Engineer: The target is the transposase zinc-ribbon domain-containing protein from Halodesulfurarchaeum.

Target sequence: MVSMAHSESRCTPIPAENASCLDRIREARWPDGVRCPYCSSSFTIKKGTSRKETQRYQCQNCDRGFTDLTGTVFENHQLSVSEMCYIVTQTDSESITSIASDLDRSYKTVLNFVHDLRSAAGSDSPALSDLVG

Starting binder: QSNFKKFAFVYGLIYFFAPRSGEEREEKKNLSKEEKREAFERLMKVYREILAKYPEDGEAVERAFNAELREAVARIMEEVFERARRRRRQ

This is the structural model for those sequences.
Amino acid sequence: MVSMAHSESRCTPIPAENASCLDRIREARWPDGVRCPYCSSSFTIKKGTSRKETQRYQCQNCDRGFTDLTGTVFENHQLSVSEMCYIVTQTDSESITSIASDLDRSYKTVLNFVHDLRSAAGSDSPALSDLVG
Amino acid sequence: QSNFKKFAFVYGLIYFFAPRSGEEREEKKNLSKEEKREAFERLMKVYREILAKYPEDGEAVERAFNAELREAVARIMEEVFERARRRRRQ
Repeated sequence: MVSMAHSESRCTPIPAENASCLDRIREARWPDGVRCPYCSSSFTIKKGTSRKETQRYQCQNCDRGFTDLTGTVFENHQLSVSEMCYIVTQTDSESITSIASDLDRSYKTVLNFVHDLRSAAGSDSPALSDLVG
Repeated sequence: QSNFKKFAFVYGLIYFFAPRSGEEREEKKNLSKEEKREAFERLMKVYREILAKYPEDGEAVERAFNAELREAVARIMEEVFERARRRRRQ
């Protein structure tokens, strides 16, 4: 990625903060306000944040807890939300080795997430970007 | 390409995978690998078509894109679930 190109943009920037990525995901997921992913009720309350800054919720209709990421491919990974968004945005132009170097993460950590993306999409393709175009 | 358009694929993934109800969550689990692939291929076709409608970048454009993509994905998934339910009844 950092090539023999000009000096104006030698390195891919560090991903945006988790809060910024989560805000964009939350607004996209629930433009009319948070809804329980189990029963669709809007009767929910906030229950603080996780250590990864993910907002936690409790549904007052079905009494289940959920987060900004519940049910998505972003759920239950070691990577932060900003790191996962970075991988998704770079997977069509960068190798896993290069992405791992950018994030200061192991190859295996990044590979596991990319593998989860591909598996969830039902793809045997080695690159998810082949489907995006 | 703008940050909006790169992040647009993240939105597609959210709309495709985020369940809107427990029923939807269970129906997604019951899809075969082939059904998942077919659904994702339909998503990608619609995603590219909608993205092409929004050649400019901006907050208002991003909101319009997201609204249109969200509705389109919901329609695709409802059709996919309907077909899957019919197969299970045979």

Analyst: Every structure and outcome here is computed, and none is measured.

Engineer: What happens with binder mutations Ile14 to Met, Phe17 to Tyr and Ala18 to His?

Analyst: In the first helix, Ile14 touches target Ile25, Arg29, Thr72 and Phe74, and Phe17 meets target Val73 and Ala120. Just beyond, Ala18 touches target Arg29. The candidate is predicted to bind far more weakly, with no reliable placement. Three larger side chains may crowd this surface.

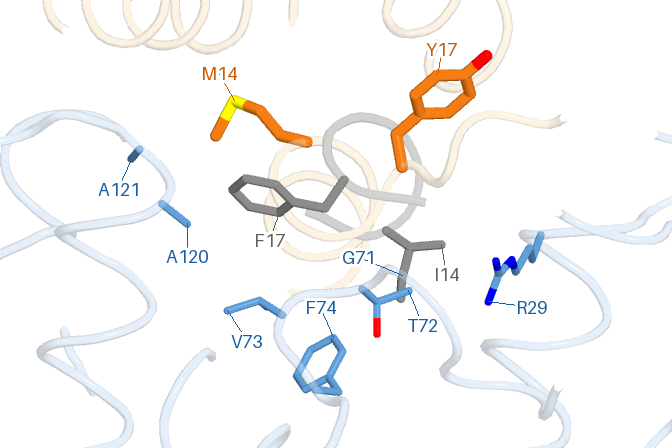
Phe17 to Tyr and Ile14 to Met overlaid near target Val73 and Phe74, with old side chains gray, new ones orange and target residues blue. Throughout, dashed lines are the polar contacts of just the one model drawn; the discussion ignores those that don't recur across predictions.

Engineer: And Phe7 to Val, Tyr15 to Met and Phe17 to Ala?

Analyst: Phe7 lies against target Arg24 and Cys85, Tyr15 hydrogen-bonds to target Ala28's backbone, and Phe17 covers target Val73. The predicted loss is large. Val7 touches target Pro15 instead, Met15 lacks the hydrogen bond, and Ala17 has no steady partner, suggesting a poorly anchored helix.

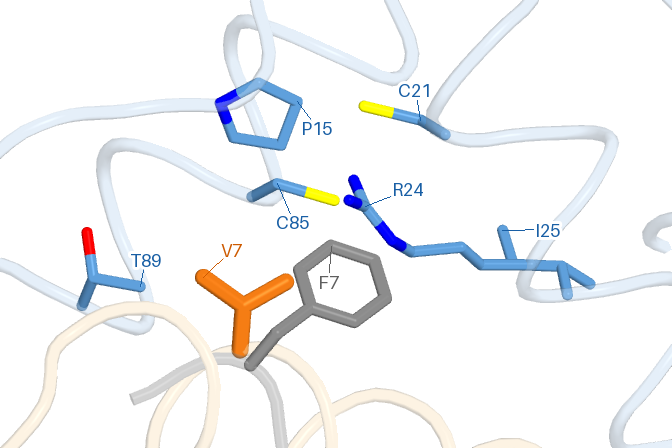
Phe7 to Val near target Pro15, Arg24 and Cys85.

Engineer: What about Tyr11 to Trp with Lys33 to Glu?

Analyst: Tyr11 hydrogen-bonds to target Arg24, and Lys33 forms a salt bridge with target Asp124. Much weaker binding is predicted, and the placement is uncertain. Trp lacks the hydroxyl, and Glu may repel the aspartate.

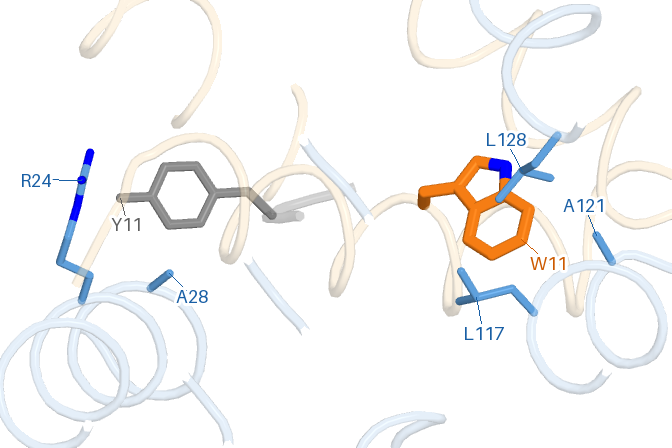
Tyr11 to Trp overlaid near target Arg24 and Ala28.

Engineer: Phe17 to Leu, Gly22 to Pro and Lys36 to Arg?

Analyst: Phe17 meets target Val73, Gly22 makes backbone hydrogen bonds with target Pro37 and Tyr38, and Lys36 grazes target Ala120. This gives a large predicted loss and no dependable pose. Proline, lacking an amide hydrogen, could disrupt the backbone pairing.

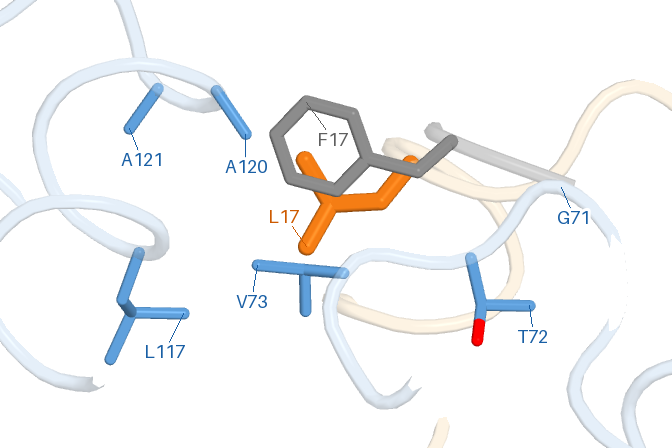
Phe17 to Leu near target Val73 and Ala120.

Engineer: How about Lys28 to Phe with Lys36 to Arg?

Analyst: Lys28, in the second helix, has no steady partner, while Lys36, in the third, skims target Ala120 through Gly122. The candidate is predicted to bind more tightly and becomes the parent. The binder shifts, both new residues touch target Ala120, and Arg36 hydrogen-bonds to target Ser119's backbone. Added nonpolar contact, the hydrogen bond or both may help.

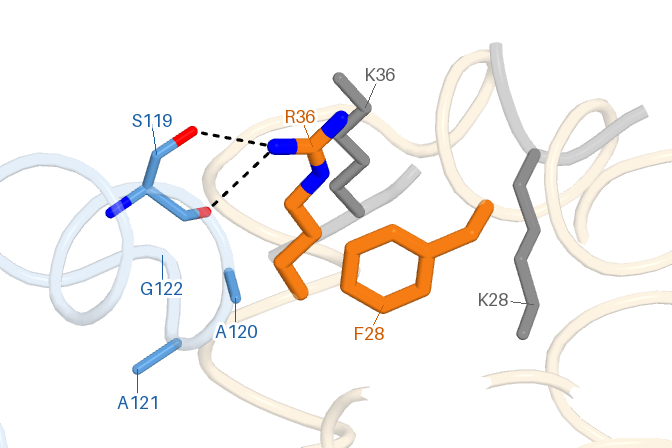
Lys36 to Arg and Lys28 to Phe near target Ser119 and Ala120.

Engineer: Glu23 to Met and Lys33 to Ser?

Analyst: Glu23 makes no lasting contact, and Lys33 now rests on target Gly122. Predicted binding is far weaker, with no trustworthy pose. These sparse contacts do not explain why.

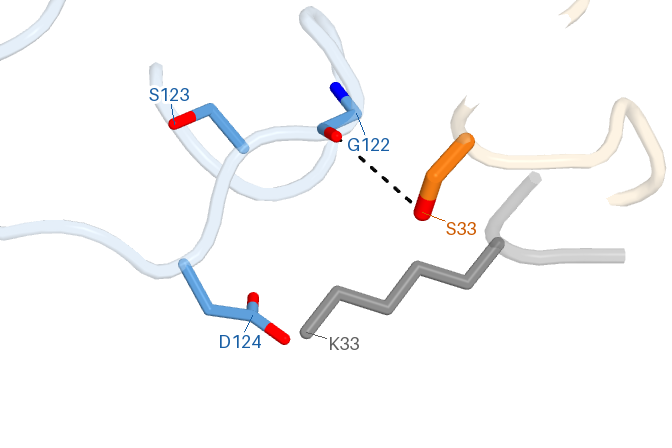
Lys33 to Ser near target Gly122 and Asp124.

Engineer: What of Phe9 to Asp, Tyr11 to Trp and Arg20 to Ala?

Analyst: Phe9 touches target Pro15, Cys85, Thr89 and Leu131, Tyr11 meets target Arg24 and Ala28, and Arg20 touches target Arg29. A large predicted loss follows, without a settled pose. Burying aspartate's charge among mostly nonpolar neighbors is one plausible cost.

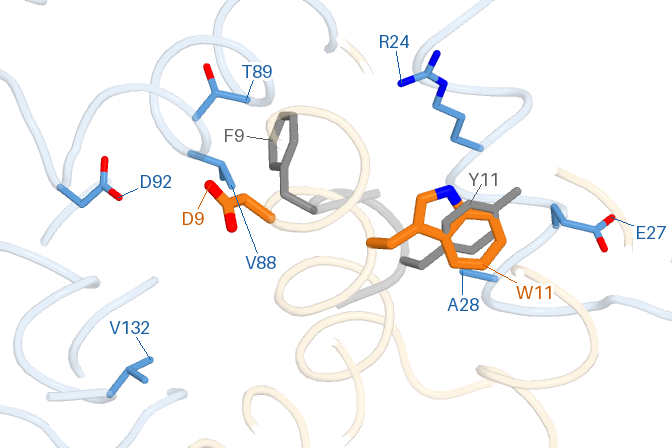
Phe9 to Asp and Tyr11 to Trp near target Arg24, Val88 and Thr89.

Engineer: And Ile14 to Val, Phe17 to Thr and Glu82 to Ala?

Analyst: Ile14 sits against target Ile25 and Phe74, and Phe17 against target Val73 and Ala120. Glu82 has no steady partner. A predicted gain makes this the parent. Val14 fits against target Ile25, Arg29 and Phe74, while Thr17 touches target Thr72 and hydrogen-bonds to target Val73's backbone. Ala82 remains unengaged. Less bulk and a polar partner for that backbone may seat the helix better, though no mutation is isolated.

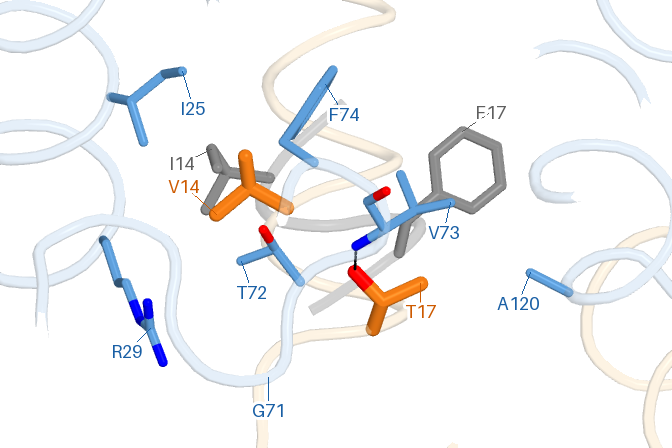
Phe17 to Thr and Ile14 to Val near target Ile25, Val73 and Phe74.

Engineer: Asn3 to Gly, Pro19 to Gly and Asn66 to Leu?

Analyst: Asn3 has no regular contact, loop residue Pro19 rests on target Gly71, and Asn66 grazes target Ala28. The candidate is predicted to bind much more weakly. Gly19 disengages, and binder Ser21 loses its backbone bond to target Pro37. Glycine may loosen the loop.

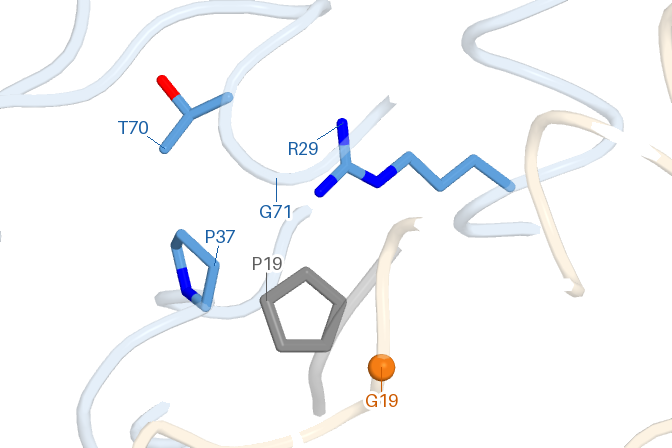
Pro19 to Gly near target Pro37 and Gly71.

Engineer: What about Phe9 to Leu, Pro19 to Ser and Ser21 to Glu?

Analyst: Phe9 now touches target Val88 and Val132, while Pro19 and Ser21 hold target Gly71 and Pro37. The predicted loss is large, leaving the placement unclear. Reduced packing and a more flexible loop could both contribute.

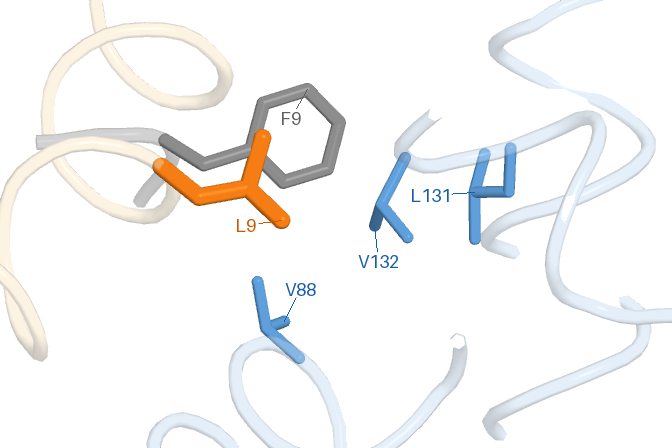
Phe9 to Leu near target Val88 and Val132.

Engineer: Phe4 to Trp with Pro19 to Gly?

Analyst: Phe4 lacks a steady partner, and Pro19 meets target Gly71. Binding is expected to weaken sharply. Trp4 only brushes target Arg24, and the loop's backbone bonds to target Ser40 and Pro37 disappear, again suggesting that proline sets its shape.

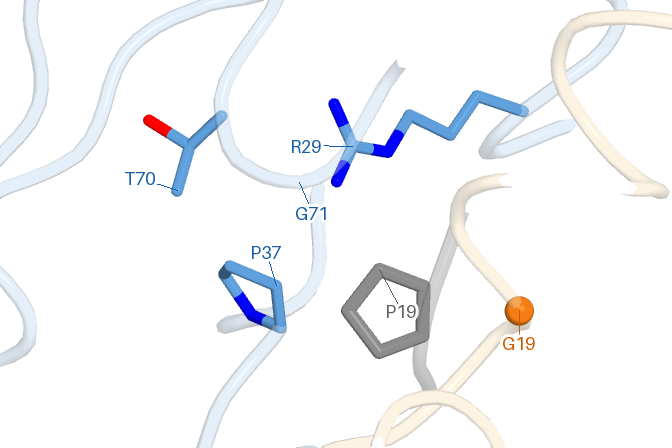
Pro19 to Gly near target Arg29 and Gly71.

Engineer: How do Tyr15 to Trp, Ser21 to Phe and Arg36 to Asn fare?

Analyst: The old residues hydrogen-bond to the target backbone at Ala28, Pro37 and Ser119, respectively. There is a large predicted loss. The pose shifts, and only Trp15 keeps its bond. Asn may be too short, and Phe awkward in the loop.

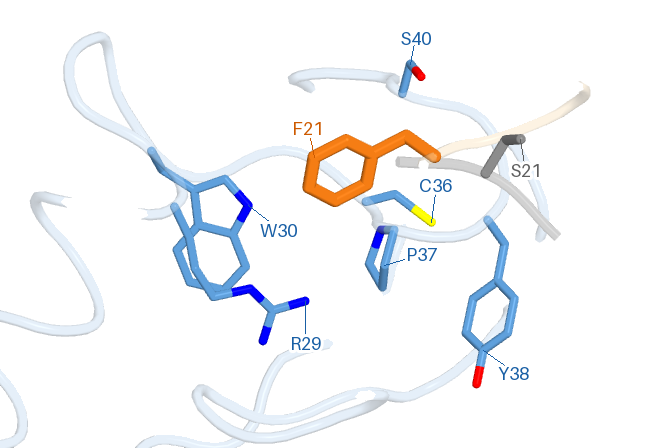
Ser21 to Phe near target Pro37 and Tyr38.

Engineer: Phe7 to Leu, Val14 to Ile and Lys33 to Pro?

Analyst: Phe7 touches target Cys21, Arg24 and Cys85, Val14 meets target Ile25 and Phe74, and Lys33 pairs with target Asp124. Far weaker binding is predicted. The binder moves, leaving all three with glancing contacts. Earlier parents accommodate Ile14, so the lost ring or a helix-disrupting proline seems the likelier cause.

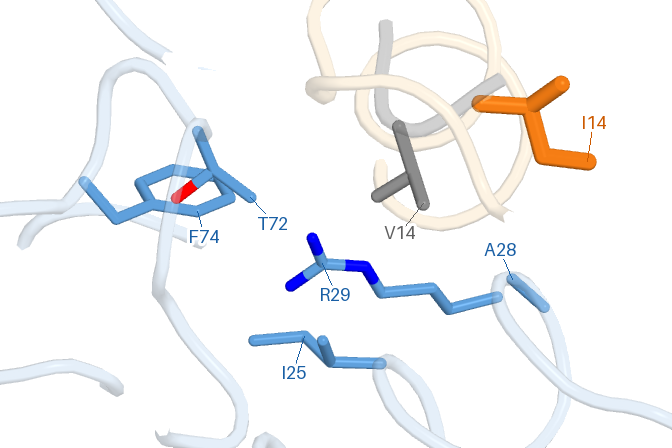
Val14 to Ile near target Ile25, Ala28 and Phe74.

Engineer: And Arg20 to Gln, Ser21 to Thr and Arg37 to Gly?

Analyst: The backbones of Arg20 and Ser21 bond to target Ser40 and Pro37, and Arg37 touches target Gly122. The result is a large predicted loss. Gln20 keeps its bond, but Thr21 does not, and Gly37 hardly reaches the target. Branched threonine may distort the loop, and glycine may destabilize the third helix.

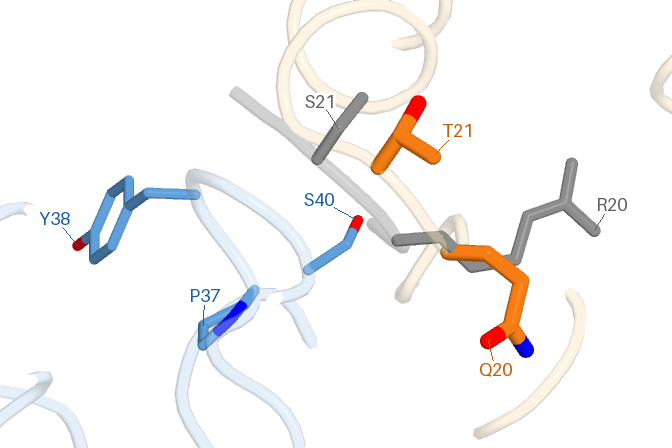
Arg20 to Gln and Ser21 to Thr near target Pro37 and Ser40.

Engineer: Pro19 to Gly with Ser21 to Gln?

Analyst: The old pair contacts target Gly71 and Pro37. Predicted binding falls steeply. Gln21 touches target Arg35, while neighboring backbone bonds to target Ser40 and Tyr38 vanish, probably because the loop rearranges.

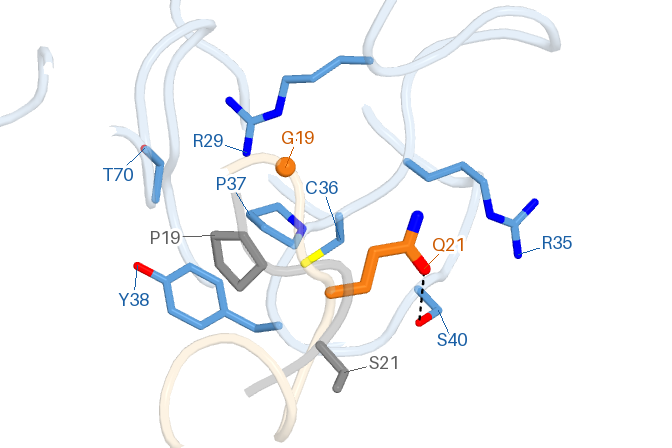
Ser21 to Gln and Pro19 to Gly near target Arg35 and Pro37.

Engineer: What about Pro19 to Gly with Arg25 to Pro?

Analyst: Pro19 rests on target Gly71, and Arg25 lightly touches target Tyr38 and Gly71. This candidate is predicted to bind far more weakly and has no convincing pose. A looser loop beside a disrupted second helix could be responsible.

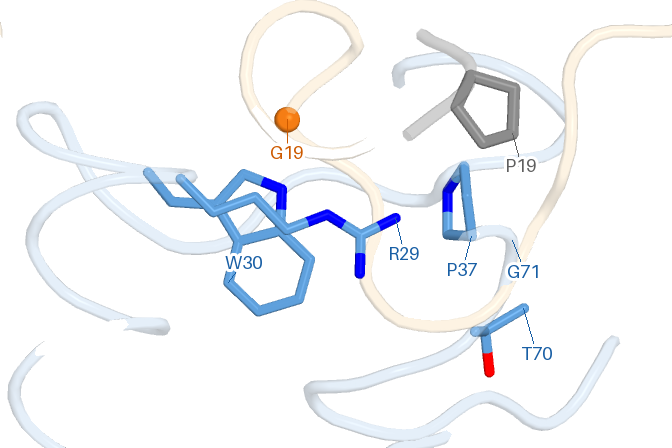
Pro19 to Gly overlaid near target Pro37 and Gly71.

Engineer: Phe7 to Leu, Pro19 to Ser and Arg20 to His?

Analyst: Phe7 covers target Cys21, Arg24 and Cys85, while Pro19 and Arg20 engage target Gly71 and Ser40. The predicted loss is again large. Leu7 just grazes target Arg24, and Ser19 and His20 disengage, suggesting that both helix and loop lose their hold.

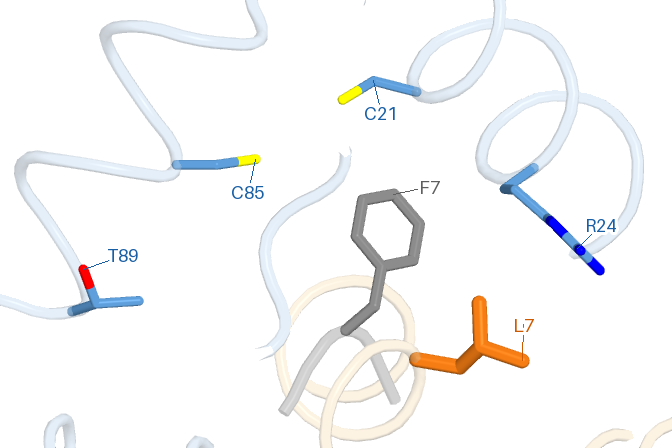
Phe7 to Leu near target Cys21, Arg24 and Cys85.

Engineer: Which design is best overall?

Analyst: The one carrying Ile14 to Val, Phe17 to Thr, Lys28 to Phe, Lys36 to Arg and Glu82 to Ala. It is predicted to bind far more tightly than the start, with a confidently modelled interface.

Final binder: QSNFKKFAFVYGLVYFTAPRSGEEREEFKNLSKEERREAFERLMKVYREILAKYPEDGEAVERAFNAELREAVARIMEEVFARARRRRRQ

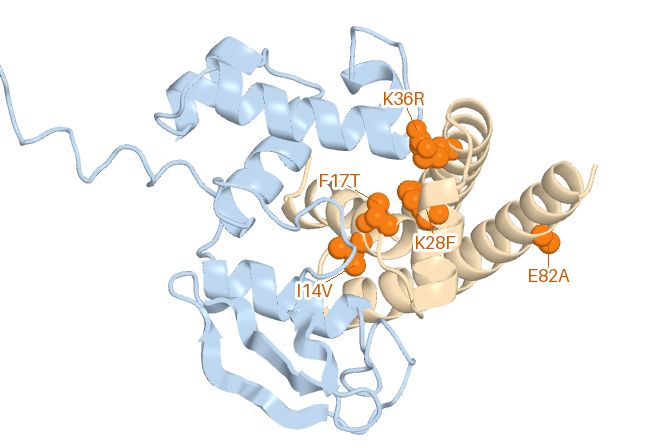
The final complex, with the target pale blue, the binder pale orange and mutated side chains as orange spheres.

Engineer: What does this target want from a binder?

Analyst: The predictions favor a first helix with aromatic Phe7 and Phe9 and aliphatic Val10, Leu13 and Val14, covering the target around Ile25, Phe74, Cys85 and Val88. Binder Tyr11, Tyr15 and the small, polar Thr17 add hydrogen bonds.

They also favor keeping binder Pro19 through Gly22, whose backbone pairs with target Pro37, Tyr38 and Ser40. In the third helix, positive Lys33 suits target Asp124, long Arg36 reaches target Ser119, and hydrophobic Phe40 and Met44 cover target Leu131 and Val132. Binder Phe28 and Ala82 are carried along, but are not among the final steady contacts.

Because mutations come in groups, individual effects remain inferences. Still, the predictions argue against shrinking the aromatic anchors, putting acids at binder positions 9 or 33, introducing proline into the contacting helices, or replacing Pro19 or Ser21 in the loop.